The starting design was an antibody Fv set against a bacterial DUF433 domain-containing protein, where it lay across a helical surface and an adjoining loop. All structures and binding effects described here were inferred by computation, and none was observed in an experiment.

Target sequence: MELERYFDFLSPDDIRIKGTRVGIETVLDDYLDGSSPEEIAARDRSLSLEQVYATLLYYFHNRAQMDAYLEAWRAYTEAAWQEQERNPSPAVRRLRELKAHSASGVGIPAL

Starting design: VH: QVQLVQSGAEVKKPGASVKVSCKASGYTFARSYFHWVRQAPGQGLEWMGRILYGNGSTKYAPRLQDRVTMTRDTSTSTVYMELSSLRSEDTAVYYCARGRLYLGMDYWGQGTTVTVSS VL: DVVMTQSPLSLPVTLGQPASISCKSSQSLRLLYPANGLHWFQQRPGQSPRRLIYKASERDSGVPDRFSGSGSGTDFTLKISRVEAEDVGVYYCMQEKDYPLTFGQGTRLEIK

In silico complex, binder last:
């Protein structure tokens, strides 16, 4: 299928946009949180608008399986956040001490 | 090596409840699913449900959903299955099994025999 | 529920001969990428089940190469090219596409 050529399928729960290190969950979470495709592409220079729309089309074509994908990923993200609260990185500790900390989205490395 | 170690055998009367534990050795990833599968004597395998380890989200087999509860304790790397209102047909070996989405179950516990008799 | 139908349910095989087990699903098991949500498990006498094949055709680590899986959509096959004594047990297919997850009835493989 031509749409699948936009992605690298590393595993059923790790699908990335081809030519980038970006997982489809990143684009999908931003979209579902209210960002437009144009805003998403503007925030990440590694992504084309075509790749963003391809990701959205893939999502809508495969809703049930993609919802399972996102649930697993959100469980991972929640666990990583809770670990950071218990054992903050030196950088996060320093930012919290400076009281200028903003909780910006930081890509969590794949395990 | 990942191992799943289950709690010991149980003998119960009809109407009681049973809670079986399954402790995972080593690190347990948030995206791991823990499934419960039972096997009545001389019978095949029946999927009971699963819990997503990272957030505790559950799905249960419709036949059992009014009697089964699955929980997990991330501080001890342990998952639990509780089956209430026990009947004689609940006599079975209960297995926990771990897996990632769409990859099936790559590790299985040793099984816990639950016998329901009057 | 997706119904999984295995055949045969009893499979007596002469040692060293091939064996083949069929598994058919009531619905397509194709996933959103080129994979099928169909897995094979072996249960030796007195033991827990063990994953043999996942995604219809991927052999699990430690599984001898005499085991192979094939098929797509609704029709799947597990083959053992040359049955050995240690292969005695019950073989189950399981679908992982729709909840509830469902197993076939099992195929008991015996040496005759």
């Amino acid at each position: 299928m031509e749409l699948e050529r936009y992605f690298d399928f590393l595993s059923p729960d790790d699908i990335r946009i081809k030519g980038t290190r970006v997982g489809i969950e990143t684009v999908l979470d931003d979209y579902l949180d209210g960002s437009s495709p144009e805003e998403i592409a503007a925030r990440d220079r590694s992504l084309s608008l075509e790749q963003v729309y391809a990701t959205l089309l893939y999502y809508f074509h495969n809703r049930a399986q993609m919802d399972a994908y996102l649930e697993a990923w959100r469980a991972y993200t929640e666990a990583a956040w809770q670990e950071q609260e218990r054992n903050p990185s030196p950088a996060v500790r320093r930012l919290r001490e400076l009281k200028a900390h903003s909780a910006s989205g930081v890509g969590i490395p794949a395990l | 090596q990942v191992q799943l170690v289950q709690s010991g055998a149980e003998v119960k009367k009809p109407g009681a409840s049973v809670k079986v534990s399954c402790k995972a050795s080593g690190y347990t990833f948030a995206r791991s699913y823990f499934h419960w599968v039972r096997q009545a004597p001389g019978q095949g395998l029946e999927w009971m449900g699963r819990i997503l380890y990272g957030n505790g989200s559950t799905k249960y087999a419709p036949r059992l959903q009014d009697r089964v509860t699955m929980t997990r304790d991330t501080s001890t790397s342990t998952v639990y299955m509780e089956l209430s209102s026990l009947r004689s047909e609940d006599t079975a070996v209960y297995y926990c099994a771990r897996g990632r989405l769409y990859l099936g179950m790559d590790y299985w516990g040793q099984g816990t025999t639950v016998t329901v008799s009057s | 529920d997706v119904v999984m139908t295995q055949s045969p349910l009893s499979l007596p095989v002469t040692l060293g001969q091939p064996a083949s087990i069929s598994c058919k699903s009531s619905q397509s098991l194709r996933l959103l990428y080129p994979a099928n949500g169909l897995h094979w498990f072996q249960q030796r006498p007195g033991q827990s089940p063990r994953r043999l094949i996942y995604k219809a055709s991927e052999r699990d680590s430690g599984v001898p190469d005499r085991f192979s899986g094939s098929g797509s959509g609704t029709d799947f096959t597990l083959k053992i090219s040359r049955v050995e004594a240690e292969d005695v047990g019950v073989y189950y297919c399981m679908q992982e596409k729709d909840y509830p997850l469902t197993f076939g009835q099992g195929t008991r493989l015996e040496i005759k």

Numbering runs sequentially along each chain. Antibody residues are marked VH or VL, and unmarked residues belong to the target.

Two salt bridges joined the partners, VH Arg50 to Glu71 and VH Arg100 to Asp13. VH Arg31 hydrogen-bonded to the backbone of Asp13 in the loop and lay against Ala72, Trp73 and Tyr76 on the helix. The light chain engaged through CDR-L1, which reached from Phe9 and Pro12 to a patch around Gln65. A script chose the edits, and each variant was made from and compared with the incumbent, the best design up to that point.

## VH Ala30Pro

VH Ala30Pro left the prediction essentially level, and the starting design remained the incumbent. The alanine in CDR-H1 had rested against Tyr76. Proline kept that contact and reached Ala79, a helical turn further on, while VH Arg31 gained a salt bridge to Asp13. These added contacts brought no net predicted benefit.

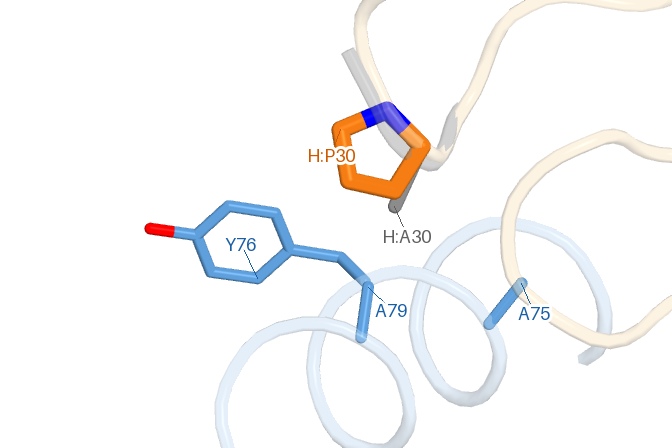
VH Ala30Pro is shown beside Ala75, Tyr76 and Ala79, with the old side chain gray, the new one orange and target residues blue. Here and below, any dashes link polar atoms that lie close in one sampled model; the text follows the consensus of the predictions, so the two can differ.

## VH Tyr33Leu/Arg100Asn

The variant VH Tyr33Leu/Arg100Asn came out far behind in the prediction. The CDR-H1 tyrosine had only grazed Ala68, Glu71 and Ala72, whereas the CDR-H3 arginine had paired with Asp13. The variant could not be placed reliably on the target. Short, neutral asparagine cannot form a salt bridge, which offered a likely explanation, although loss of the aromatic ring may also have mattered.

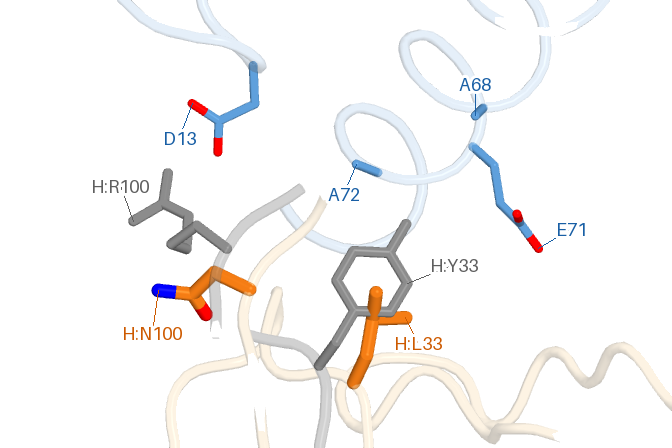
VH Tyr33Leu/Arg100Asn is shown with target Asp13, Ala68, Glu71 and Ala72.

## VH Ala30Met

For VH Ala30Met the predicted effect was negative. A long, flexible side chain replaced the methyl group beside Tyr76, and no dependable binding geometry emerged. Since compact proline had been tolerated, the space against the helix may have been too limited for methionine.

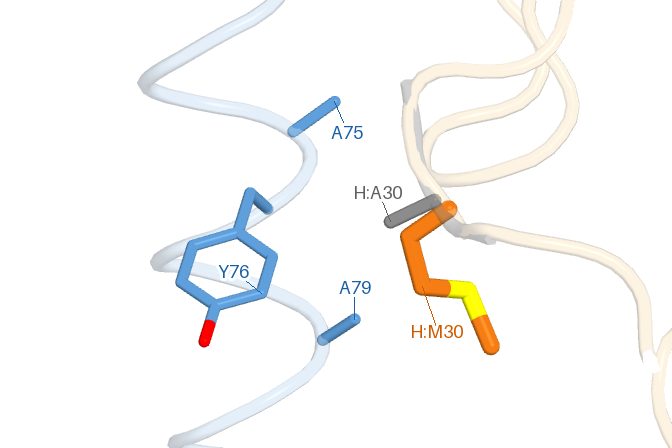
VH Ala30Met appears next to target Ala75, Tyr76 and Ala79.

## VH Leu103Phe

VH Leu103Phe fell behind the incumbent in the prediction. The CDR-H3 leucine had made a nonpolar contact with Pro12, and the arrangement with phenylalanine was uncertain. Both side chains are hydrophobic, so the difficulty was plausibly one of shape, with a broad, rigid ring fitting the target loop less well.

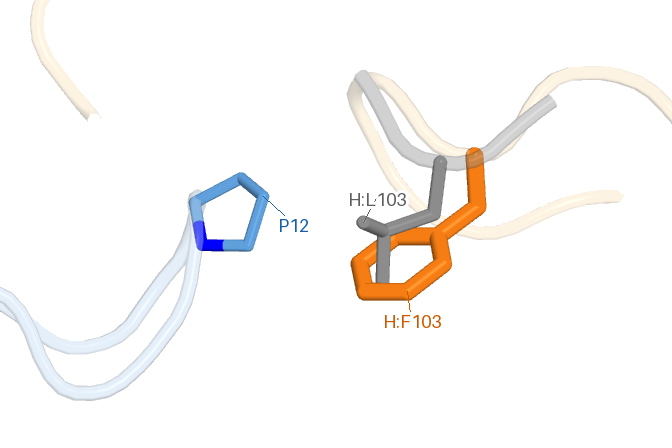
VH Leu103Phe is drawn with target Pro12.

## VL Tyr33Gly

VL Tyr33Gly came out ahead in the prediction and became the incumbent. The tyrosine had covered Phe9 and Pro12. With glycine in its place, the backbone formed hydrogen bonds to Glu4 and Tyr58, and the neighbouring contacts rearranged: VL Leu31 moved from Gln65 to Pro12, VL Leu32 reached Ile15, and VL Pro34 met Phe9.

Removing the ring probably let CDR-L1 settle with its main chain nearer the target. Both of the tyrosine's former partners were taken up by adjacent residues, which may explain why so large a side chain could be spared.

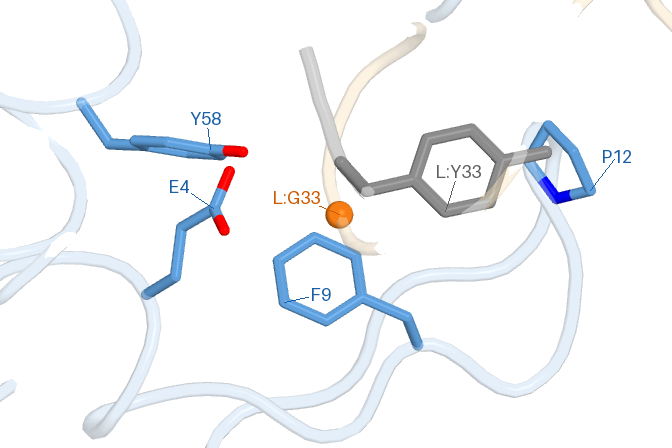
VL Tyr33Gly is shown among target Glu4, Phe9, Pro12 and Tyr58.

## VH Tyr102Asn

The predicted effect of VH Tyr102Asn was about neutral, and the edit was not kept. Asparagine lay against Pro12 as tyrosine had done. That a smaller, polar residue served about equally well suggested that this CDR-H3 contact depended little on the aromatic ring.

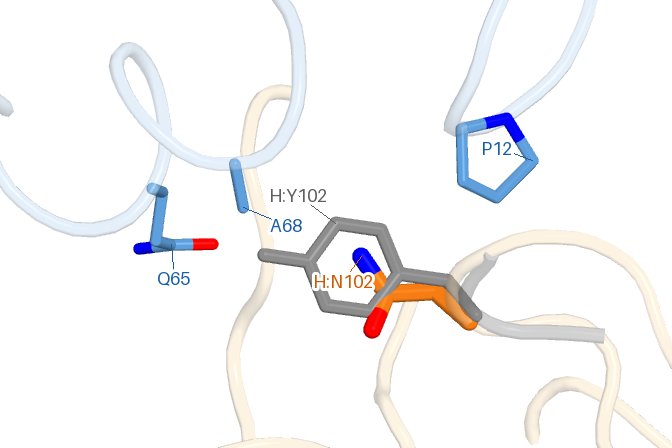
VH Tyr102Asn appears with target Pro12, Gln65 and Ala68.

## VH Leu52Lys/Asn55Glu

VH Leu52Lys/Asn55Glu had a strongly negative predicted effect. In CDR-H2, the leucine had leaned on Glu71 and Ala75, and the asparagine on Ala75. No trustworthy model of the new contacts was obtained. Lysine might seem a natural partner for Glu71, but the methyl group of Ala75 offers nothing to repay the cost of stripping water from a charge. The new glutamate may also have been repelled by Glu78, though neither edit was tested alone.

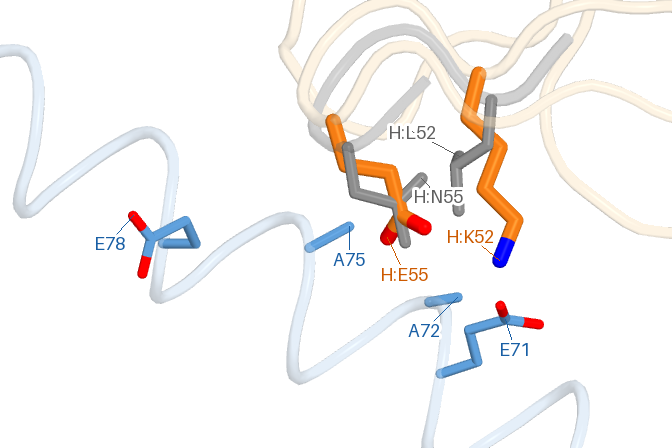
VH Leu52Lys/Asn55Glu is drawn alongside target Glu71, Ala72, Ala75 and Glu78.

## VH Gly54Ile/Leu101Gly

With VH Gly54Ile/Leu101Gly, the design dropped far behind in the prediction. The CDR-H2 glycine had made only glancing contact with Ala75, and the CDR-H3 leucine had sat on Ala68. How the variant would sit remained unresolved. Removing the leucine side chain presumably cost hydrophobic contact and loosened CDR-H3, while isoleucine may have crowded or strained CDR-H2. Either could have accounted for the result.

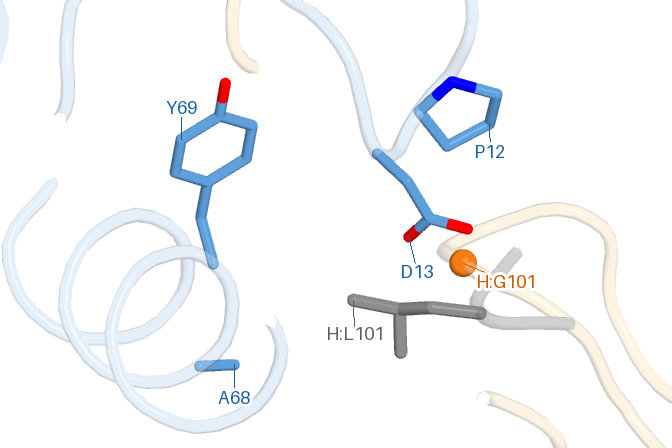
The VH Leu101Gly edit is shown with target Pro12, Asp13, Ala68 and Tyr69.

## VL Gly33Ala/Pro34Glu

VL Gly33Ala/Pro34Glu came out far ahead in the prediction, and both edits passed into the incumbent. Alanine retained the backbone hydrogen bond to Glu4, gave up the one to Tyr58, and took over the contact with Phe9 from the departing proline. VL Leu31 returned from Pro12 to Gln65, and VL Leu32 lost touch with Ile15 and Met66.

The new glutamate lay close to Glu4, a pairing of like charges that would ordinarily be unfavorable, so the contacts did not explain the size of the gain. Alanine may have steadied the loop, or removal of proline may have allowed a better backbone path, but the credit belonged to the pair.

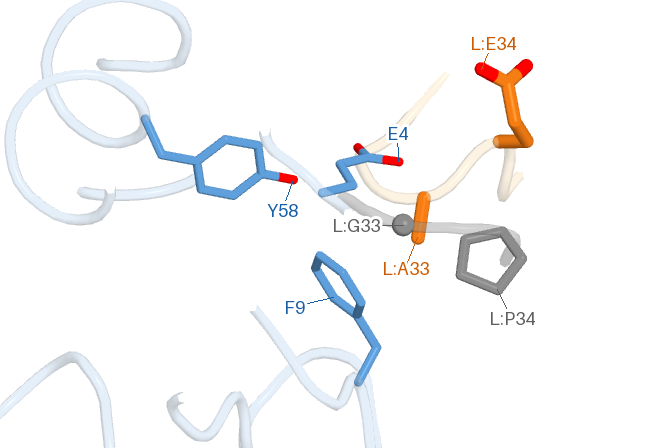
VL Gly33Ala/Pro34Glu appears beside target Glu4, Phe9 and Tyr58.

## VH Arg31Lys

The predicted effect of VH Arg31Lys was positive, and this variant became the incumbent. By this stage the arginine had both a salt bridge to Asp13 and a hydrogen bond to its backbone. Lysine kept the hydrogen bond and the packing against Ala72, Trp73 and Tyr76, but lay against Asp13 without the salt bridge. VH Phe29 gained contact with Tyr76, while VH Tyr102 lost one with Gln65.

Lysine preserves a positive charge on an aliphatic stem but has a smaller head. It may therefore have fitted better between the target's loop and helix, by enough to outweigh the lost ion pair.

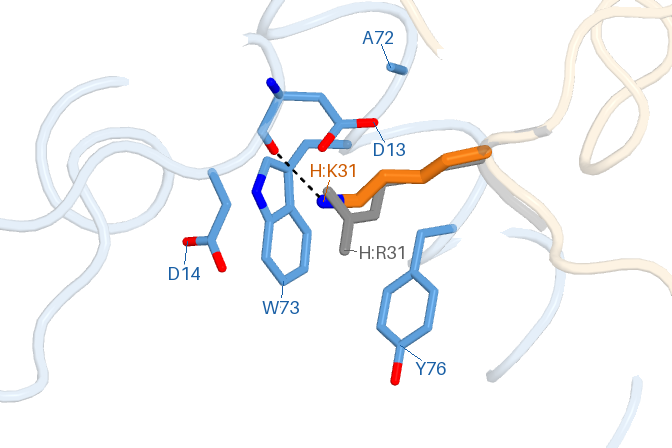
VH Arg31Lys is shown with target Asp13, Asp14, Ala72, Trp73 and Tyr76.

## VL Leu32Arg

VL Leu32Arg trailed the incumbent in the prediction. Leucine had nestled against Tyr58, Asn62 and Gln65, with a backbone hydrogen bond to the last. Arginine instead met Glu4 and Phe9 and formed a salt bridge with Glu4, while VH Tyr102 regained Gln65. The new ion pair apparently did not repay the loss of the leucine's packing and hydrogen bond.

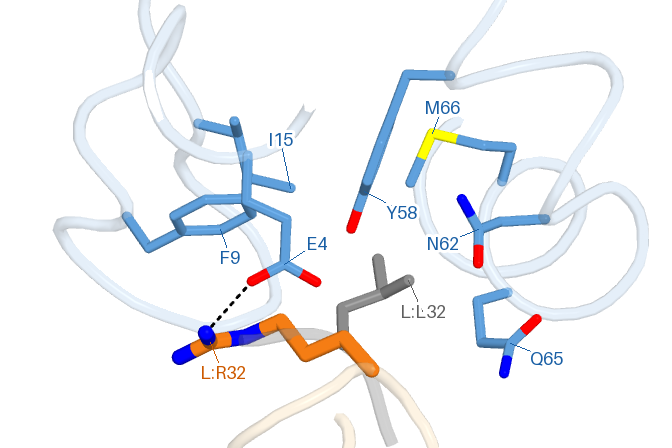
VL Leu32Arg is drawn among target Glu4, Phe9, Ile15, Tyr58, Asn62, Gln65 and Met66.

## VH Lys31Tyr

VH Lys31Tyr produced a large negative predicted effect. Lysine had linked Asp13 with Ala72, Trp73 and Tyr76, and the tyrosine variant had no well-defined placement. Although that site had aromatic neighbours, a rigid, uncharged ring probably could not thread past them to the Asp13 backbone as lysine and arginine had.

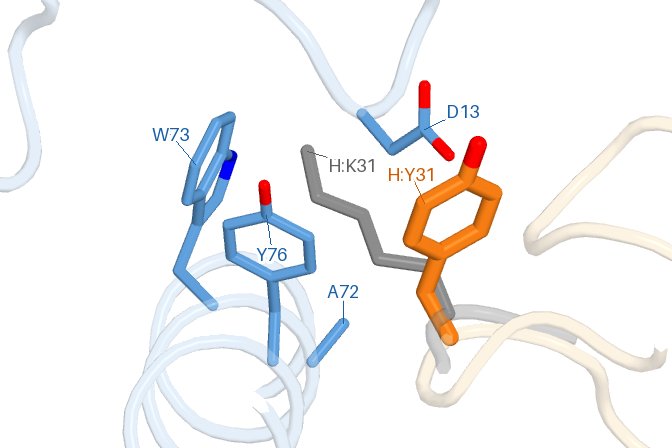
VH Lys31Tyr appears with target Asp13, Ala72, Trp73 and Tyr76.

## VH Arg50Lys/Arg100Leu

In the prediction, VH Arg50Lys/Arg100Leu finished far behind. Both salt bridges disappeared: the lysine held no lasting contact with Glu71 or any other target residue, and the leucine merely brushed Asp13. VH Leu101 also lost a contact with Asp13. Lysine may have lacked the reach of arginine despite having the same charge, but the cost could not be divided between the two edits.

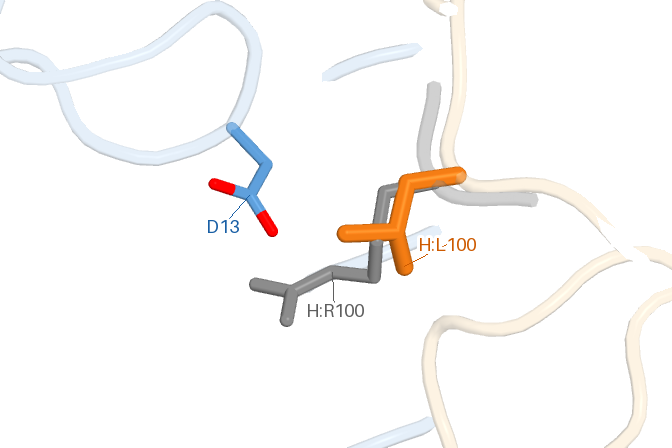
The VH Arg100Leu edit is shown beside target Asp13.

## VH Arg100Tyr

VH Arg100Tyr came out behind in the prediction. The salt bridge to Asp13 gave way to a marginal contact, as tyrosine offered length and a hydroxyl group but no positive charge. This single edit supported the inference that the ion pair was useful, and that its loss had contributed to the results with asparagine and leucine at the same position.

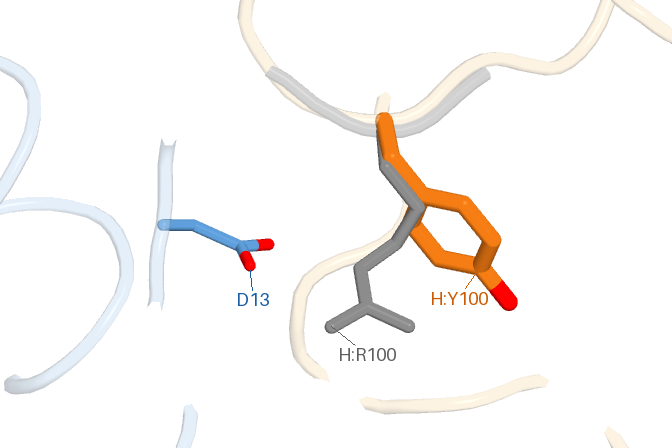
VH Arg100Tyr is drawn next to target Asp13.

## VH Ala30Ile

For VH Ala30Ile the predicted effect was strongly negative. Like proline, isoleucine touched Ala79 as well as Tyr76. However, VH Phe29 lost Tyr76, and both VH Lys31 and VH Leu101 lost their packing against Asp13. The branched side chain may have wedged the heavy chain away from the target, consistent with a site that accepted alanine and proline but disfavored methionine.

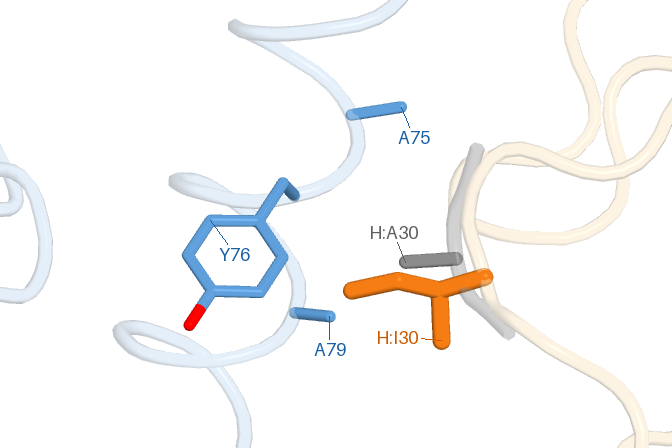
VH Ala30Ile appears alongside target Ala75, Tyr76 and Ala79.

## The final design and the target's preferences

The best design carried VH Arg31Lys and VL Tyr33Ala/Pro34Glu, and it came out far ahead of the starting design in the prediction, with a confidently modelled interface.

Final design: VH: QVQLVQSGAEVKKPGASVKVSCKASGYTFAKSYFHWVRQAPGQGLEWMGRILYGNGSTKYAPRLQDRVTMTRDTSTSTVYMELSSLRSEDTAVYYCARGRLYLGMDYWGQGTTVTVSS VL: DVVMTQSPLSLPVTLGQPASISCKSSQSLRLLAEANGLHWFQQRPGQSPRRLIYKASERDSGVPDRFSGSGSGTDFTLKISRVEAEDVGVYYCMQEKDYPLTFGQGTRLEIK

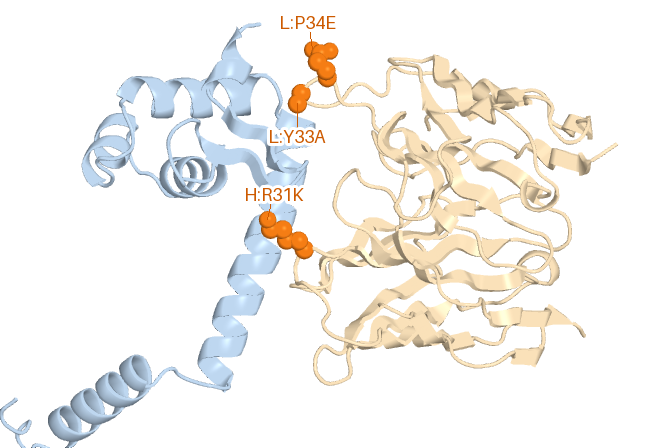
The whole final complex is shown with the target pale blue, the binder pale orange and the side chains that differ from the start as orange spheres.

The predictions favored a binder that met the target's Asp13 and Glu71 with arginines at VH 100 and VH 50, the evidence being more direct for VH 100. At VH 31 they favored a flexible, positive side chain able to span loop and helix, with lysine ahead of arginine and tyrosine far behind. Leucines at VH 52, VH 101, VH 103 and VL 32 supplied the surrounding packing, although only the last two were tested singly. VH 102 was more permissive, accepting asparagine in place of tyrosine.

Compact residues were preferred at VH 30, against Tyr76, and at VL 33, where the backbone could then bond to Glu4. The best CDR-L1 combined VL Ala33 with VL Glu34, without establishing a need for the negative charge. The predictions weighed against added bulk at VH 30 or VH 103, paired charges facing Ala75, and trading the packing of VL Leu32 for a new salt bridge.